The surface this nanobody covered lay on the BRCT domain of DNA ligase from Syntrophotalea carbinolica: an acid-rich helical stretch, together with neighbouring strands and loops that offered both hydrophobic and polar side chains. Every structure here was computed, and each effect on binding was judged from those models, not measured.

Here was the target: RSGGPLTGKSFVFTGSLTRFSRKQAQEMVERLGGRASGSVSKKTDCVVAGEAAGSKLEKARQLNIQILSEEEFLQMIDTLEEA

And here was the starting binder: QVQLQESGGGLVQPGGSLRLSCAASGFTFSAYIESWVRQAPGEGREWVSSIRPRGSKTYYADSVKGRFTIARDNVKNTLYLLMDSLKSDDTAVYYCARFDLRPLRYDSWGQGTQVTVSS

Numbering ran sequentially along each chain, without an antibody scheme. Each candidate was built on the best design so far, the incumbent, and compared with it.

## Candidate 1: R52T

The R52T variant's predicted affinity sank below the incumbent's. In CDR2, the arginine had hydrogen-bonded to the backbone of target D78 and formed a salt bridge with target E82, packing against both. Threonine gave no reliable pose, but it presumably lacked the reach and charge for that job.

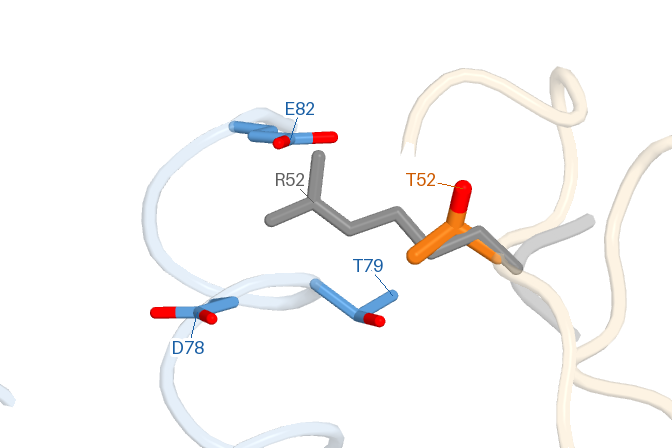
R52T beside target D78, T79 and E82, with the old side chain gray, the new one orange and target residues blue. Only one of the repeated predictions is pictured each time, with dashes for its possible hydrogen bonds; the text follows the consensus of the predictions, so the two can differ.

## Candidate 2: R102D

The computed outcome of R102D for engagement of the target was an improvement. This CDR3 arginine had only grazed target P5, whereas aspartate formed a salt bridge with target K9. Reversing the charge probably suited the nearby lysine, and this candidate became the incumbent.

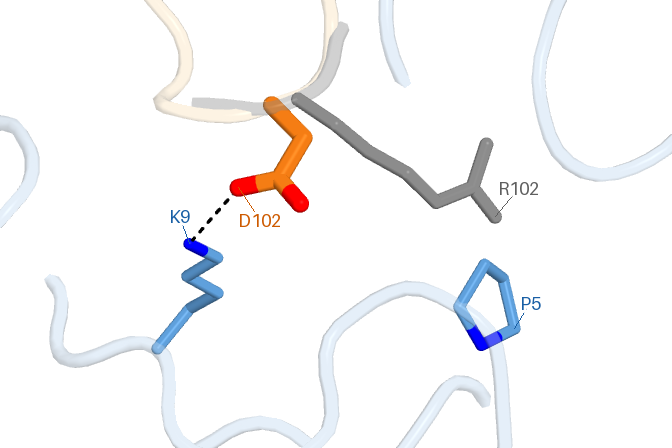
R102D with target P5 and K9.

## Candidate 3: Y106R

With Y106R, the binder's modelled affinity fell sharply. The CDR3 tyrosine had rested against target Q66 and E72, hydrogen-bonding to E72 and making a backbone hydrogen bond with Q66. You might expect arginine to suit a glutamate, but the variant could not be placed with confidence.

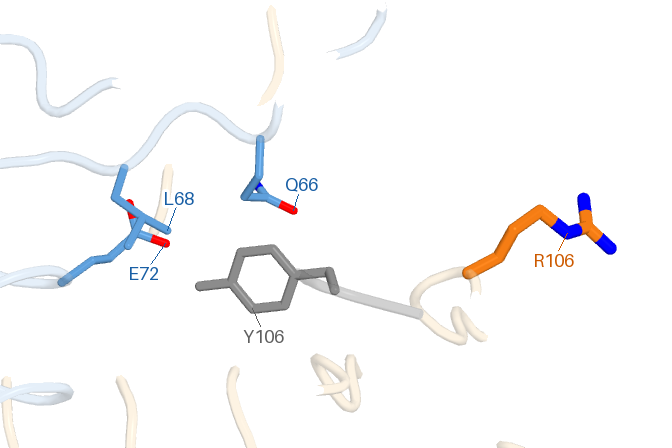
Y106R laid onto the earlier design's pose, with target Q66, L68 and E72.

## Candidate 4: K57R

The K57R variant's predicted affinity stayed about level with the incumbent's. At this CDR2 position, lysine and arginine each made a salt bridge with target D78, so either positive group seemed to serve. The incumbent kept its lysine.

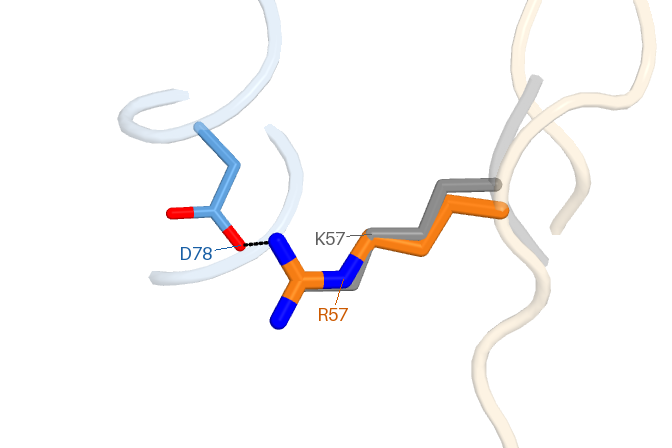
K57R with target D78.

## Candidate 5: Y106D

The outcome of Y106D was a large loss in predicted binding. No trustworthy pose emerged. Aspartate removed the ring that had lain against target Q66 and E72, and may also have brought a negative charge near that glutamate. With both charges faring badly, the tyrosine's shape and hydrogen bonding probably mattered.

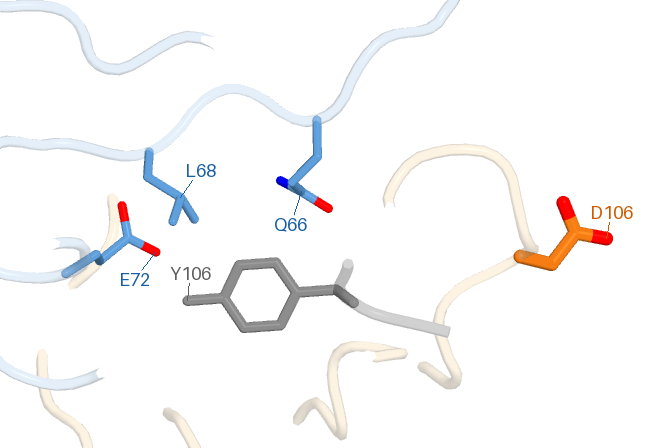
Y106D superposed on the earlier design's pose, with target Q66, L68 and E72.

## Candidate 6: R52L and R105G

With R52L and R105G together, the expected affinity fell. Leucine could not supply binder R52's salt bridge to target E82, and glycine in CDR3 had no side chain to lay against target Q66. The pose was uncertain, and we could not divide the blame between the mutations.

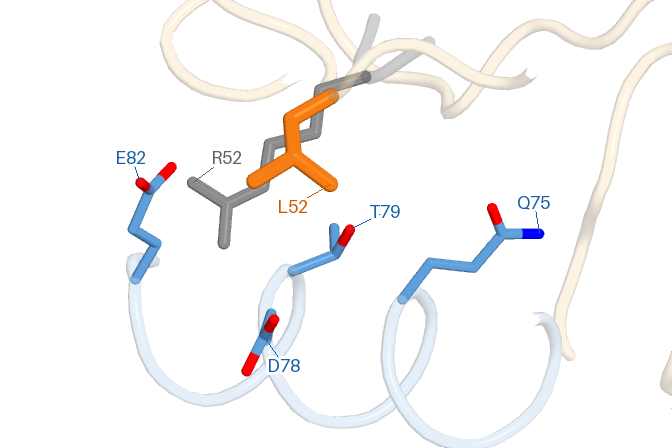
R52L with target Q75, D78, T79 and E82.

## Candidate 7: R105T

The R105T variant's modelled affinity dropped below the incumbent's. Arginine had packed against target Q66, and threonine hydrogen-bonded to that same loop residue instead. Apparently the new bond did not make up for losing the long, charged side chain.

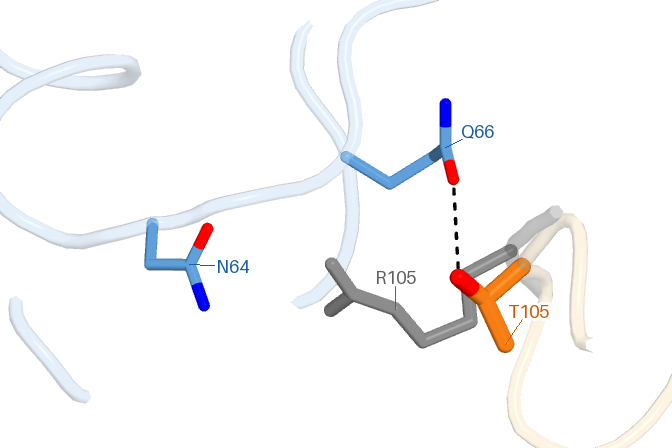
R105T with target N64 and Q66.

## Candidate 8: I33S and L104V

The predicted outcome of I33S with L104V was better engagement of the target. In CDR1, isoleucine had leaned on target Q75 and T79, while serine made no lasting contact. In CDR3, leucine had touched target L6, K9, F11 and M76, while the shorter valine sat against K9, D45 and C46.

Elsewhere, binder R45 gained a salt bridge to target E72, and binder R52 and Y59 gained packing against target T79 and D78, respectively. Smaller side chains may have let the binder settle differently, though neither mutation could be credited alone. Both were carried forward.

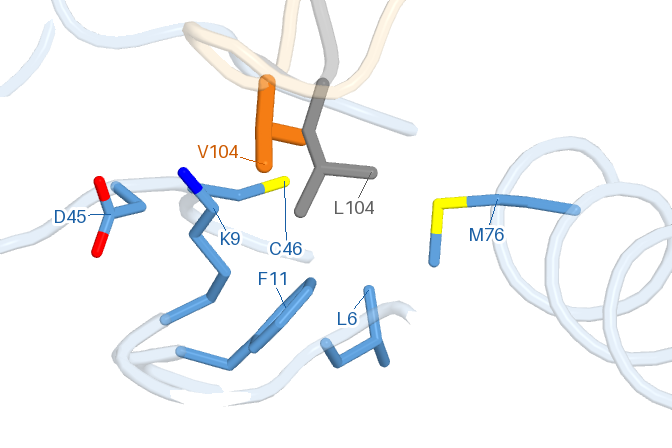
L104V with target L6, K9, F11, D45, C46 and M76.

## Candidate 9: D102Q

With D102Q, the computed affinity fell steeply. Glutamine was still polar, but it lacked the charge behind the aspartate's salt bridge to target K9. That was a likely cause, although there was no dependable pose to inspect.

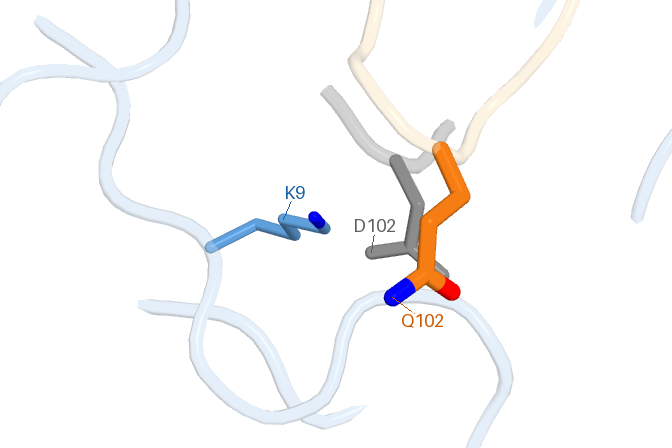
D102Q with target K9.

## Candidate 10: R105Y

The R105Y variant's predicted affinity sank far below the incumbent's. By now the arginine both lay against target Q66 and hydrogen-bonded to the backbone of target N64. The variant's placement was unresolved, but a rigid ring perhaps could not follow arginine's flexible path to that loop.

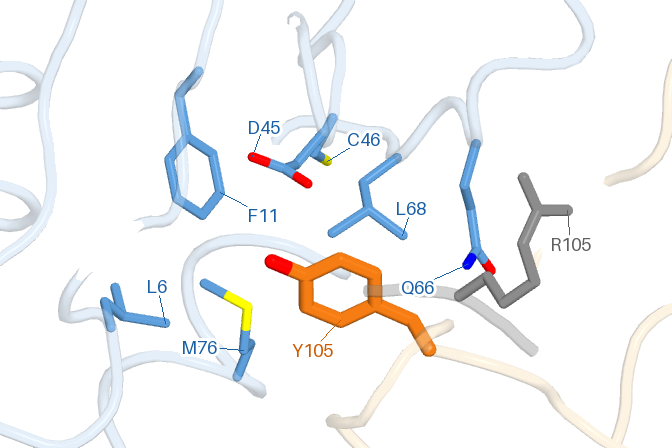
R105Y with target residues including D45, C46, Q66 and L68.

## Candidate 11: Y59A

The modelled outcome of Y59A was a large loss of engagement. This CDR2 tyrosine had lain across target Q75 and D78 and hydrogen-bonded to D78. Alanine offered neither ring nor hydroxyl, which may explain why no convincing complex emerged.

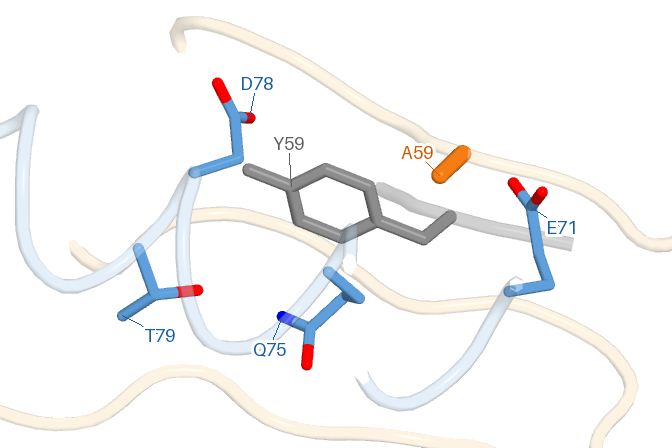
Y59A with target E71, Q75, D78 and T79.

## Candidate 12: Y59S

With Y59S, the expected affinity also fell a long way, and the pose was again doubtful. Serine did have a hydroxyl, but it was probably too short to reach target D78 or cover Q75 as tyrosine had.

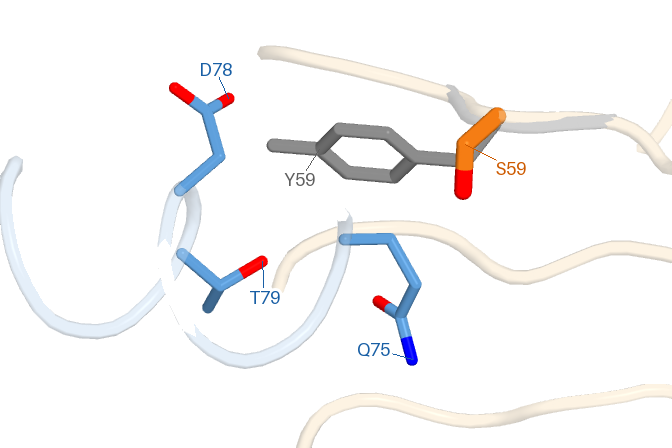
Y59S laid onto the earlier design's pose, with target Q75, D78 and T79.

## Candidate 13: K57R and D102S

Predicted affinity for the variant with K57R and D102S dropped below the incumbent's. The new arginine bridged to target E82 as well as D78, but serine gave up the salt bridge to target K9 and scarcely met it. Because K57R alone had been neutral in an earlier incumbent, D102S was the likelier cause, though it was not isolated.

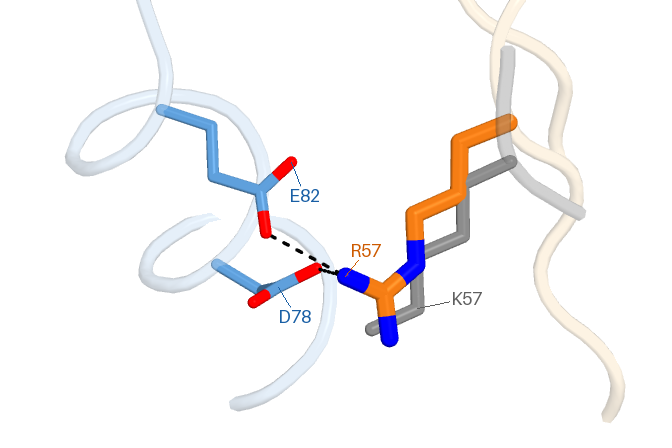
K57R with target D78 and E82.

## Candidate 14: P103R

The computed outcome of P103R for binding was an improvement. The CDR3 proline had made no consistent contact, and arginine merely brushed target K9, so its own contacts explained little.

Around it, binder D102 gained a backbone hydrogen bond with target K9, and binder V104 gained packing against target F11. Meanwhile binder R45 lost its bonds to target E72 and the I67 backbone, and binder L101 left target P5. Replacing proline may have let the loop rearrange. This candidate became the incumbent.

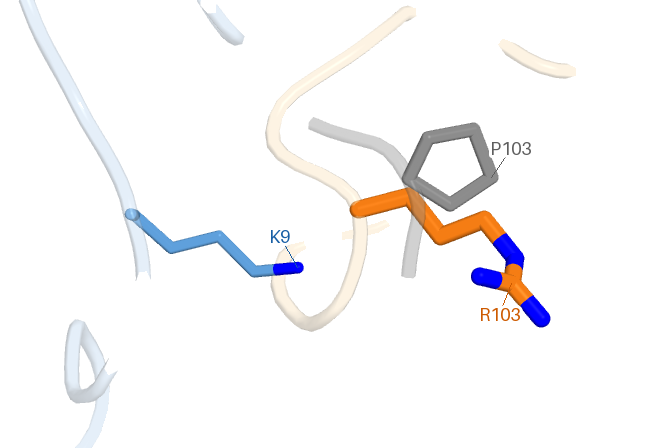
P103R with target K9.

## Candidate 15: S56G

With S56G, the modelled affinity stayed about where it was. The CDR2 serine had only skimmed target E82, and glycine made no persistent contact, so there was apparently little to lose. The serine stayed.

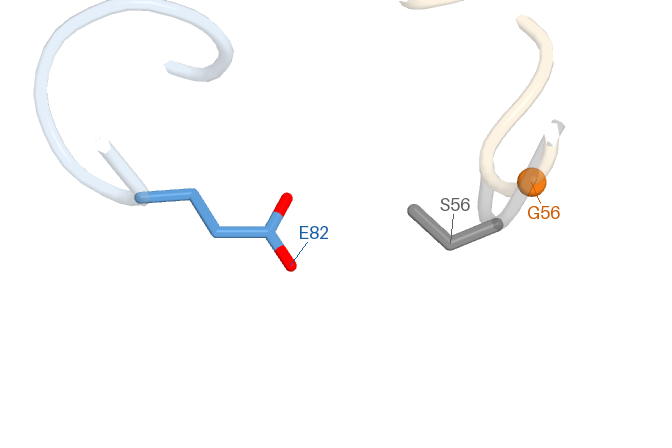
S56G with target E82.

## Candidate 16: R103W

The R103W variant's predicted affinity sank below the incumbent's. Both side chains made only glancing contact with target K9, so the contacts did not explain the difference.

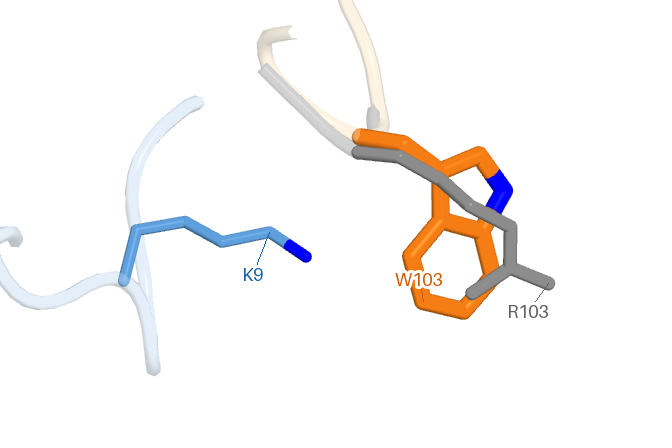
R103W with target K9.

## What the target asked for

The best design overall was candidate 14, carrying I33S, R102D, P103R and L104V. Its predicted binding was far better than the starting design's, and its interface was modelled with moderate confidence.

Its sequence was: QVQLQESGGGLVQPGGSLRLSCAASGFTFSAYSESWVRQAPGEGREWVSSIRPRGSKTYYADSVKGRFTIARDNVKNTLYLLMDSLKSDDTAVYYCARFDLDRVRYDSWGQGTQVTVSS

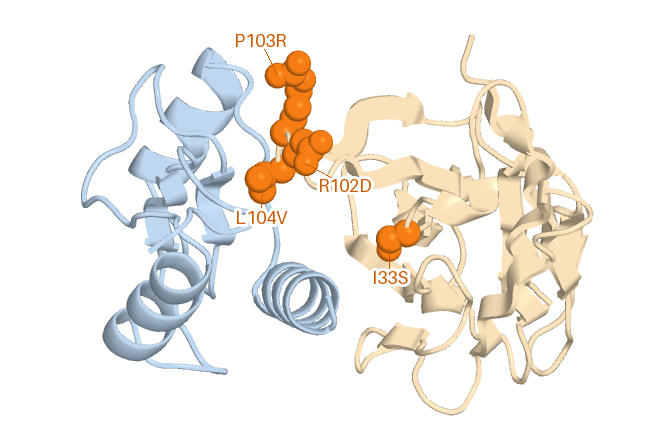
The whole final complex, with the target pale blue, the binder pale orange and side chains that differ from the start as orange spheres.

So what did the predictions favor? Along the acidic helical stretch, they favored long positive side chains and tyrosines: binder R52 against target D78 and E82, lysine or arginine at binder position 57 for target D78, binder Y59 across target Q75 and D78, and binder Y106 between target E72 and the loop at Q66. Binder W47, F99 and L101 supplied further packing but were never varied.

At the target's loops and strands, the predictions favored aspartate at binder position 102 near target K9, and arginine at 105 against target Q66. They also preferred arginine to proline or tryptophan at binder position 103, and valine at 104 when paired with serine at 33.

The changes to avoid, by these models, were shrinking binder Y59, putting a charge in place of Y106, removing the charge of D102, and trading R52 or R105 for uncharged side chains.